Student: The target is a bulb-type lectin domain-containing protein from Neopterygii.

Target sequence: MSVNFLSKDQELRKGDYLMSNNKQWKAIFQNDGNFVIYGWKPVWASDTYGTDVFRLVMQEDCNLVLYNKDEQARWHTNTHVNGDFRSRLQLTDDGKLLVYKAGEELWSSANSKGIKH

Starting minibinder: DQNAPLSEEERRRAVEMGKEMTRAAIKHNIPDAGAIDHIRWIAELMGNKRVEKILRRQYPLVMAEYRRRQ

Tutor: All structures and binding effects discussed here are computed by a prediction model, not measured in a laboratory.

Student: What does Ile30Leu + His38Tyr do to the binder?

Tutor: Predicted affinity decreases sharply, and no reliable bound arrangement emerges. In the starting design, the binder's loop residue Ile30 rests on the target's Val36, Tyr38 and Pro42. The binder's His38, in helix 2, touches target Tyr38 and Lys41 and hydrogen-bonds to the backbone of Gly39 and Trp40. Leucine branches differently and tyrosine is longer, so either may spoil a close fit. The starting design remains our template.

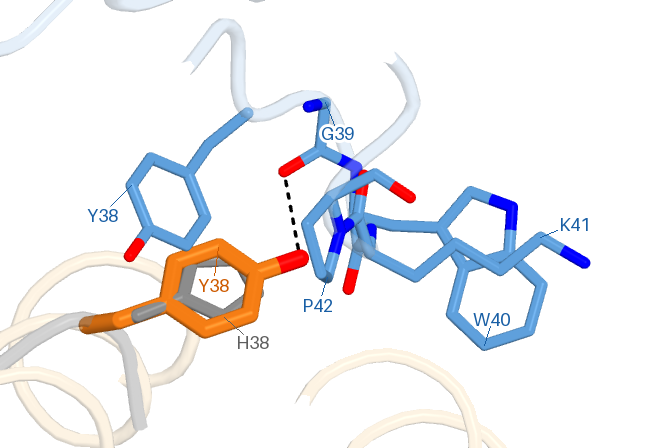
His38Tyr is shown by target Tyr38, Gly39, Trp40, Lys41 and Pro42, with the old side chain gray, the new one orange and target residues blue. Here and below, any dashes link polar atoms that lie close in one sampled model; the text counts only contacts that most of the models share.

Student: How about Ala24Ser + Met46Leu?

Tutor: The predicted effect is positive, and this becomes the template. Ser24, in helix 1, keeps alanine's contacts with target Lys41 and Pro42 and adds a hydrogen bond to the Pro42 backbone. The binder's Glu20 also gains a salt bridge to target Lys41. Position 46, in helix 2, has no lasting target contact before or after. A small hydroxyl plausibly suits this spot, though neither mutation is tested alone.

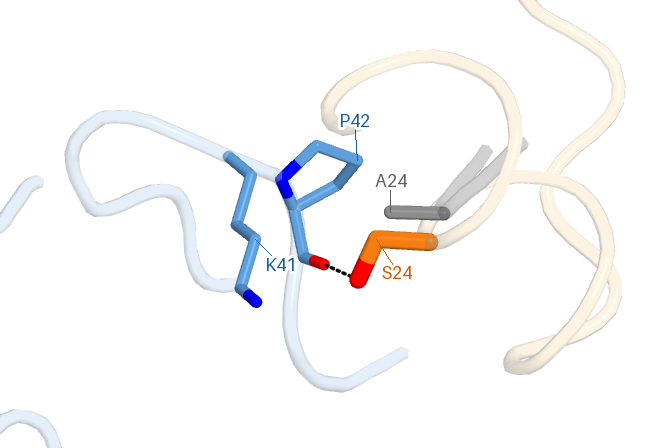
Ala24Ser is shown beside target Lys41 and Pro42.

Student: And Gly34Ala?

Tutor: Predicted affinity increases, so Ala34 joins the template. Like glycine, it only grazes target Gln30 and Tyr38, but alanine may steady helix 2 by restricting its backbone. Nearby, the binder's His28 gains contact with target Pro42 and Trp44, and its Ile30 with Tyr38. The hydrogen bonds from binder Ser24 and His28 to the target backbone disappear, so they seem dispensable.

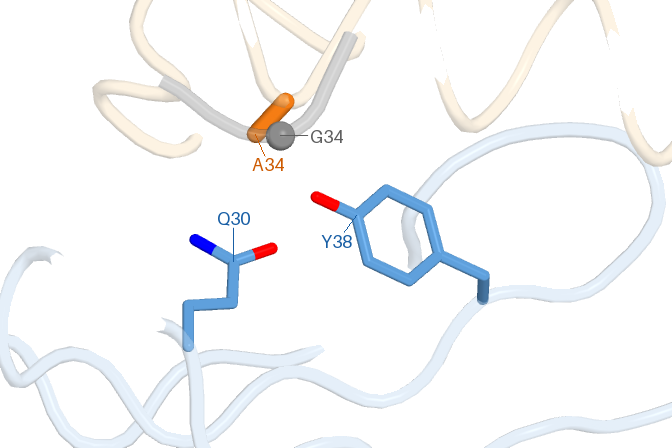
Gly34Ala is shown near target Gln30 and Tyr38.

Student: What happens with Trp41Tyr + Ile42Val?

Tutor: The predicted effect is negative, and the template stays. The binder's Trp41, in helix 2, spreads across target Met19, Trp25, Lys26 and Tyr38, whereas tyrosine merely brushes Lys26. Val42 still touches target Trp40, as isoleucine does. Losing the broad indole surface is the likelier cause, although the mutations come together.

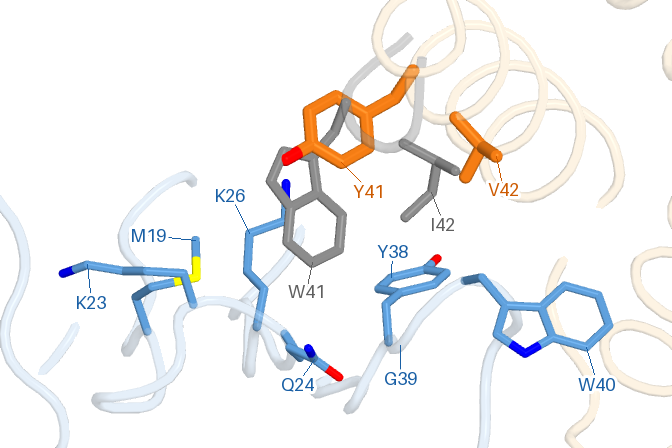
Trp41Tyr + Ile42Val is shown with target Met19, Lys23, Gln24, Lys26, Tyr38, Gly39 and Trp40.

Student: What about Ala25Val + His28Asn?

Tutor: There is a large decrease in predicted affinity. Both positions are in helix 1. Val25 presses on target Pro42, which alanine only skims. Asn28 hydrogen-bonds to the Pro42 backbone and still touches target Trp44, but lacks histidine's packing against Pro42 and Val43. The ring may matter more than a hydrogen bond, or valine may crowd the site. We keep the template.

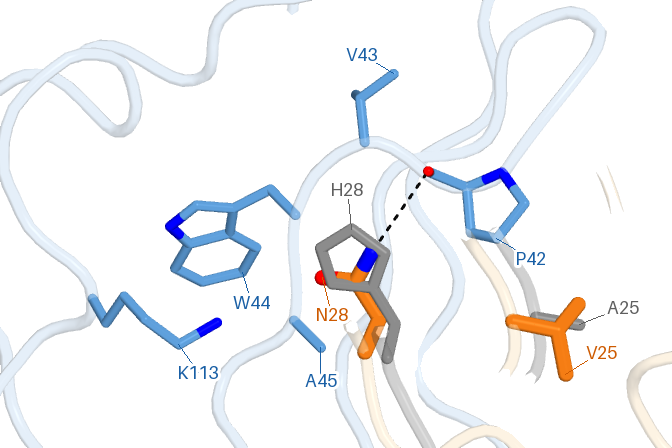
Ala25Val + His28Asn is shown with target Pro42, Val43, Trp44, Ala45 and Lys113.

Student: How does Ala34Met + Leu45Gln compare?

Tutor: Predicted affinity is essentially unchanged, so neither mutation is kept. In helix 2, Met34 reaches target Gln30 and Asp32, while Gln45 gives up leucine's faint contact with target Lys23. The binder's Trp41 also loses contact with target Met19 and Trp25, so gains and losses may cancel.

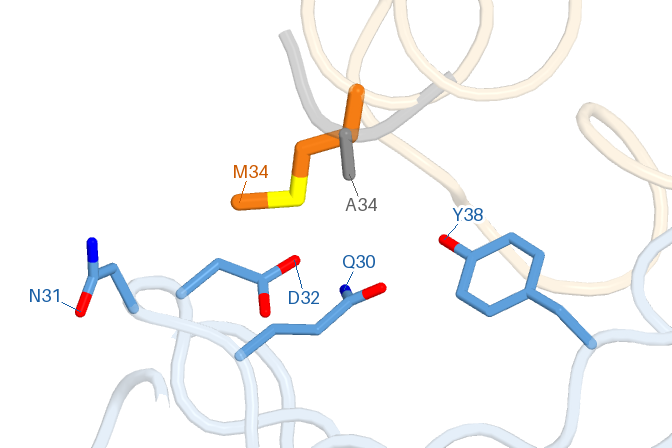
Ala34Met is shown with target Gln30, Asn31, Asp32 and Tyr38.

Student: What does Ile30Ser do?

Tutor: Its predicted effect is strongly negative, and the binder has no dependable placement. The loop's isoleucine covers a largely nonpolar patch formed by target Val36, Tyr38 and Pro42. Serine is presumably too small and polar to do that. Since this is the only mutation, it singles out Ile30 as important, and isoleucine stays.

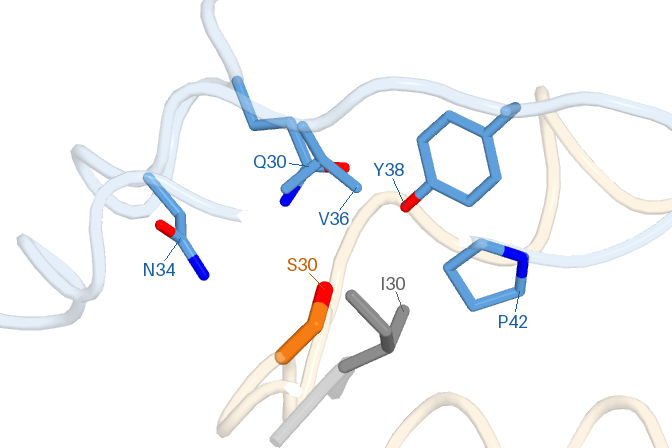
Ile30Ser is shown with target Gln30, Asn34, Val36, Tyr38 and Pro42.

Student: And Met17Ile, in helix 1?

Tutor: Predicted affinity decreases steeply, so methionine stays. Isoleucine still touches target Trp40, but the binder's Met21 shifts from Trp40 to Lys41, and its His38 loses packing against Lys41. Perhaps a side chain that branches near the backbone disturbs neighbors that flexible methionine accommodates. The contacts alone do not explain so large a loss.

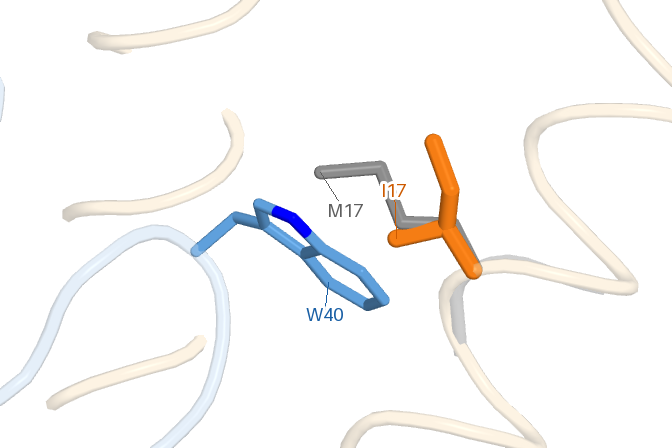
Met17Ile is shown beside target Trp40.

Student: What comes of Met21Asn?

Tutor: A strongly negative predicted effect, with no convincing complex. The binder's Met21 lies a helical turn from Met17 and also leans on target Trp40. Methionine can mold itself against an aromatic ring, while short, polar asparagine probably cannot replace that nonpolar surface. The template is unchanged.

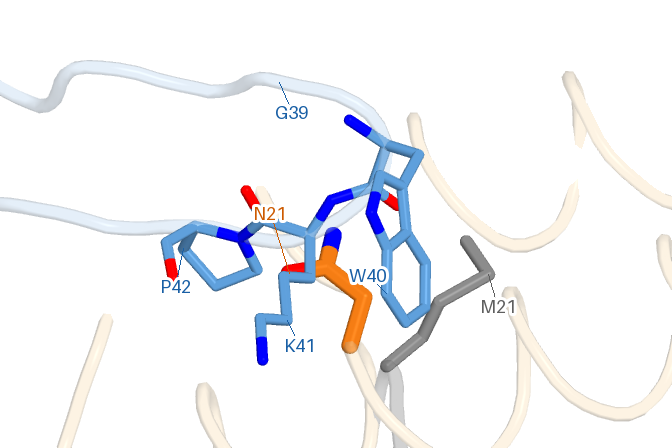
Met21Asn is overlaid on the template's pose, with target Gly39, Trp40, Lys41 and Pro42.

Student: How does Glu20Thr + Ile42Ser fare?

Tutor: Predicted affinity decreases greatly, and the binder's position becomes uncertain. In the template, Glu20 of helix 1 lies against target Trp40 and forms the salt bridge with Lys41, while binder Ile42 meets Trp40 from helix 2. This design removes the charge and shrinks both side chains, so either loss could be responsible. Neither mutation carries forward.

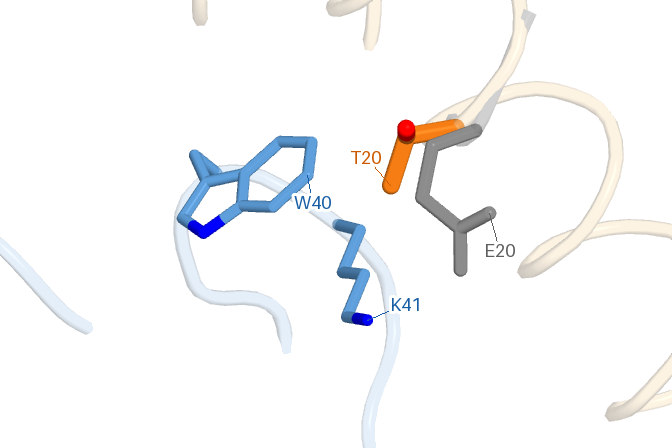
Glu20Thr is overlaid on the template's pose, with target Trp40 and Lys41.

Student: What about His28Trp + His38Trp + Trp41Asp?

Tutor: The predicted effect is heavily negative, without a credible docking arrangement. Bulky tryptophans replace the histidine against target Pro42, Val43 and Trp44 and the one bonded to the target's Gly39 backbone. Aspartate puts a small charged group where the binder's indole covers target Met19, Trp25, Lys26 and Tyr38. Any of these could be damaging, and the template stands.

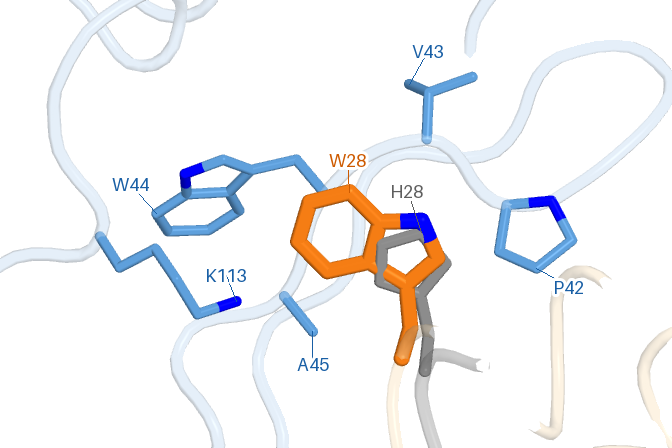
His28Trp is shown with target Pro42, Val43, Trp44, Ala45 and Lys113.

Student: And Arg13Glu + Pro31Ser?

Tutor: Predicted affinity increases, making this the new template. In the binder's loop, Pro31 simply rests against target Asp32, whereas Ser31 hydrogen-bonds to it. A hydroxyl is a natural partner for aspartate. Position 13, in helix 1, makes no persistent target contact either way, but its charge reversal could contribute indirectly. The gain comes despite binder His28 losing contact with target Trp44.

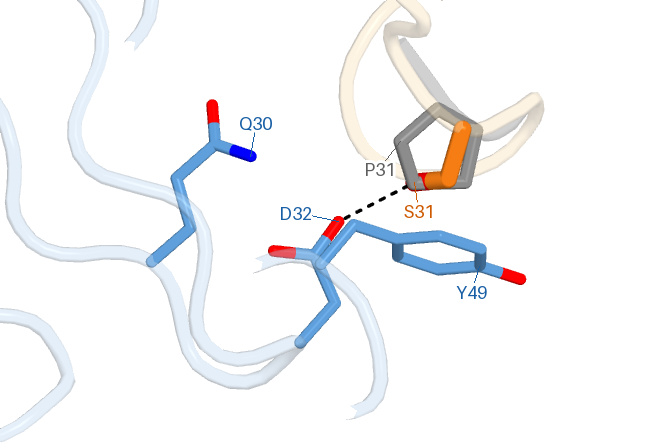
Pro31Ser is shown with target Gln30, Asp32 and Tyr49.

Student: What does Glu20Pro + Ile30Asp give?

Tutor: A major decrease in predicted affinity, with no well-defined binding mode. Proline removes the salt bridge to target Lys41 and probably distorts helix 1. Aspartate brings a charge to the spot where isoleucine covers target Val36 and Pro42. That fits the serine result at binder position 30, though the causes cannot be separated here. We retain the template.

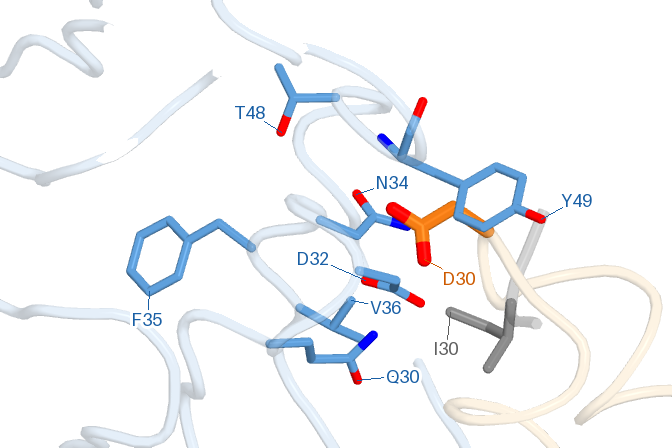
Ile30Asp is overlaid on the template's pose, with target Gln30, Asp32, Asn34, Phe35, Val36, Thr48 and Tyr49.

Student: How about Met17Trp + His28Val + Ser31Glu?

Tutor: The predicted effect is very negative, and the complex cannot be modelled reliably. Tryptophan adds bulk where methionine meets target Trp40, and valine removes the ring lying on target Pro42 and Val43. Glutamate replaces the hydroxyl bonded to target Asp32 with a charge that could repel it. All are plausible causes, and none of the mutations is kept.

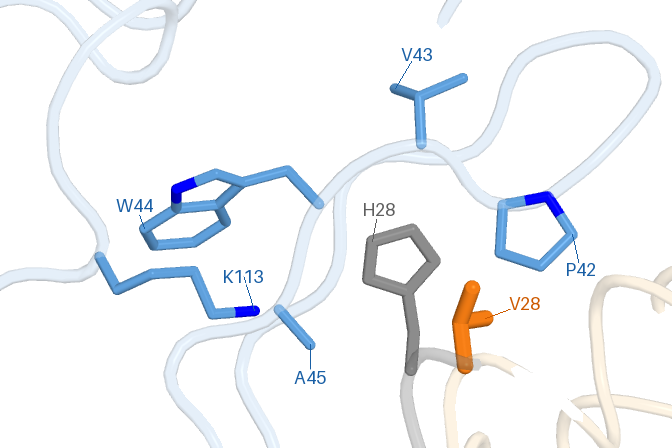
His28Val is overlaid on the template's pose, with target Pro42, Val43, Trp44, Ala45 and Lys113.

Student: What happens with Ser24Tyr?

Tutor: Predicted affinity decreases drastically, and the binder finds no clear place on the target. Ser24 sits close against target Lys41 and Pro42. Alanine and serine both fit there, so tyrosine's ring probably needs more room than helix 1 leaves. Serine remains.

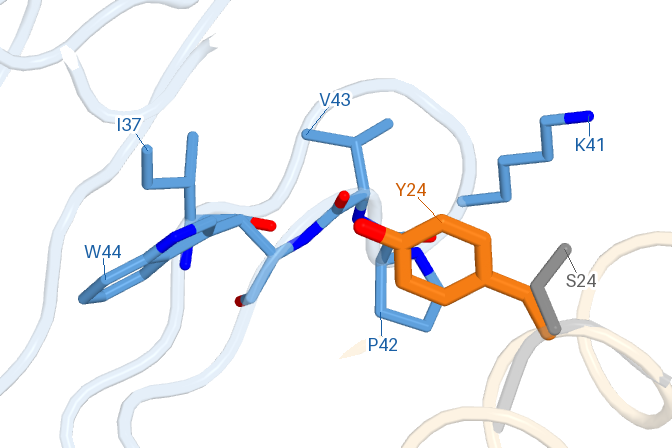
Ser24Tyr is overlaid on the template's pose, with target Ile37, Lys41, Pro42, Val43 and Trp44.

Student: And Asn29Gly + Ile36Met + Pro60Ala?

Tutor: Here the predicted effect is positive, and all three enter the template. The loop's Asn29 lightly touches target Asn34, Asp47 and Tyr49, while glycine only grazes Asn34. Binder positions 36, in helix 2, and 60, in helix 3, have no regular target contact before or after. The contacts do not explain the gain. Glycine might ease the loop's turn, and removing proline might steady helix 3.

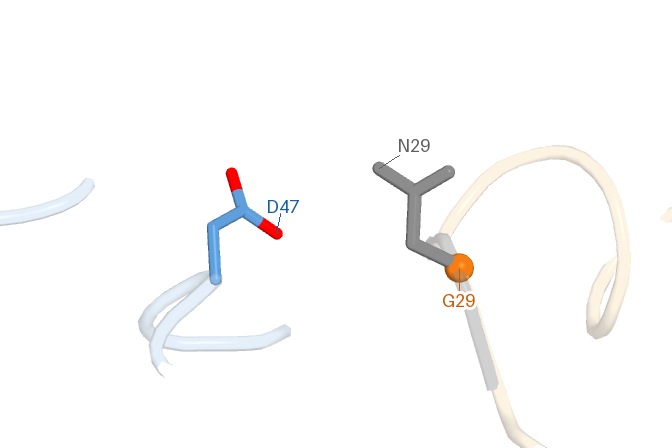
Asn29Gly is shown near target Asp47.

Student: What about Met17Tyr + His28Lys?

Tutor: Predicted affinity decreases substantially, leaving no trustworthy bound structure. Tyrosine puts a rigid ring where methionine adapts to target Trp40, and lysine puts a flexible, charged chain where histidine lies on target Pro42 and Val43. Either may fit poorly, so the template keeps both residues.

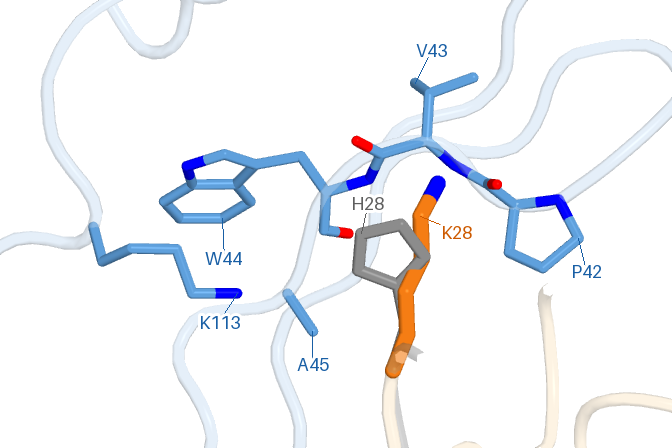
His28Lys is overlaid on the template's pose, with target Pro42, Val43, Trp44, Ala45 and Lys113.

Student: What does Leu45Ile do?

Tutor: Its predicted effect is negative, so leucine stays. The marginal contact with target Lys23 vanishes, but that also happens with glutamine, in a design whose predicted affinity holds level. More telling may be that binder Met21, Ile30 and His38 lose packing against target Trp40, Tyr38 and Lys41, respectively. Isoleucine's branching may subtly shift helix 2 and its neighbors.

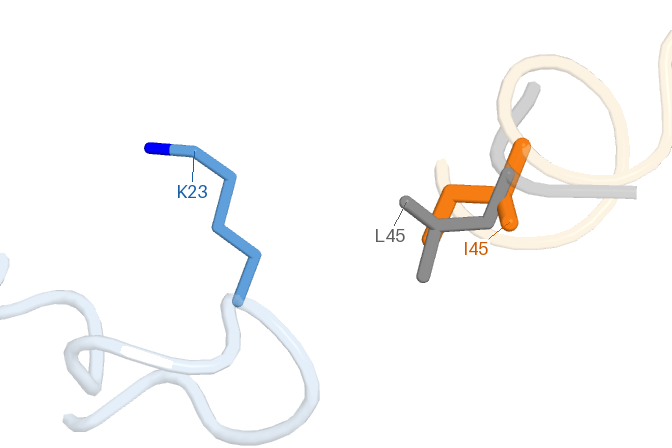
Leu45Ile is shown near target Lys23.

Student: And Ser24Met + His38Val?

Tutor: Predicted affinity decreases severely, with no settled binding geometry. Methionine adds bulk beside target Lys41 and Pro42, where space already seems tight. Valine lacks both the ring that touches target Tyr38 and Lys41 and the nitrogens that can hydrogen-bond to the target backbone at Gly39 and Trp40. Either could explain it, and the template is retained.

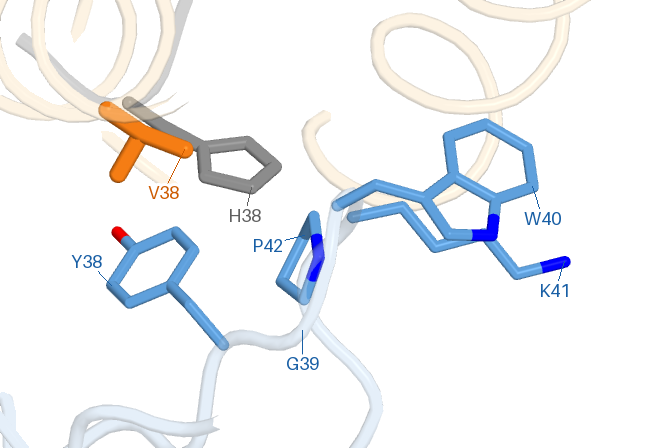
His38Val is shown with target Tyr38, Gly39, Trp40, Lys41 and Pro42.

Student: Which design is best overall?

Tutor: The template carrying Arg13Glu + Ala24Ser + Asn29Gly + Pro31Ser + Gly34Ala + Ile36Met + Met46Leu + Pro60Ala. Its predicted affinity is far higher than the starting design's, and its interface is modelled with confidence.

Final sequence: DQNAPLSEEERREAVEMGKEMTRSAIKHGISDAAAMDHIRWIAELLGNKRVEKILRRQYALVMAEYRRRQ

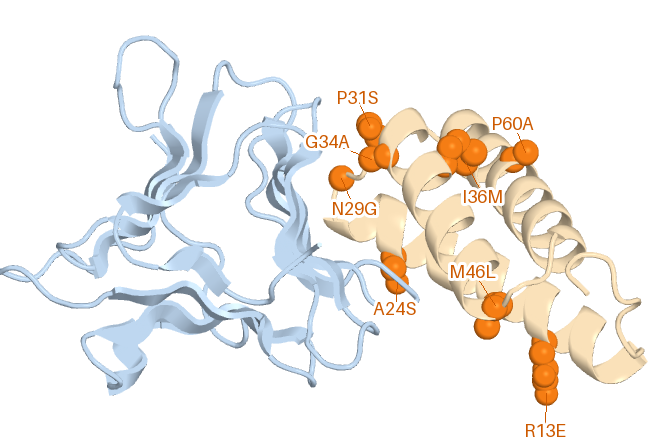
The whole final complex is shown with the target pale blue, the binder pale orange and side chains that differ from the start as orange spheres.

Student: What does this target want from a binder?

Tutor: The predictions favor close packing around the target's Val36 to Val43 stretch. Target Trp40 is met by the binder's flexible Met17 and Met21, nonpolar Ile42 and Glu20, whose charge also pairs with target Lys41. Binder Ile30 covers the nonpolar patch at target Val36, Tyr38 and Pro42, and binder Trp41 supplies a broad ring for target Met19, Trp25, Lys26 and Tyr38.

They also favor histidine at binder position 28, against target Pro42 and Val43, and at binder position 38, bonded to the target backbone, although those replacements all come with other mutations. Small residues suit binder positions 24 and 31, with a hydroxyl at 31 to meet target Asp32, and alanine is preferred to glycine at 34.

On these predictions, avoid bulk at binder position 24, small polar residues at 21 and 30, isoleucine at 17 or 45, and probably a smaller side chain at 41. The gains come from changes around or away from the main packing residues, which all remain as they start.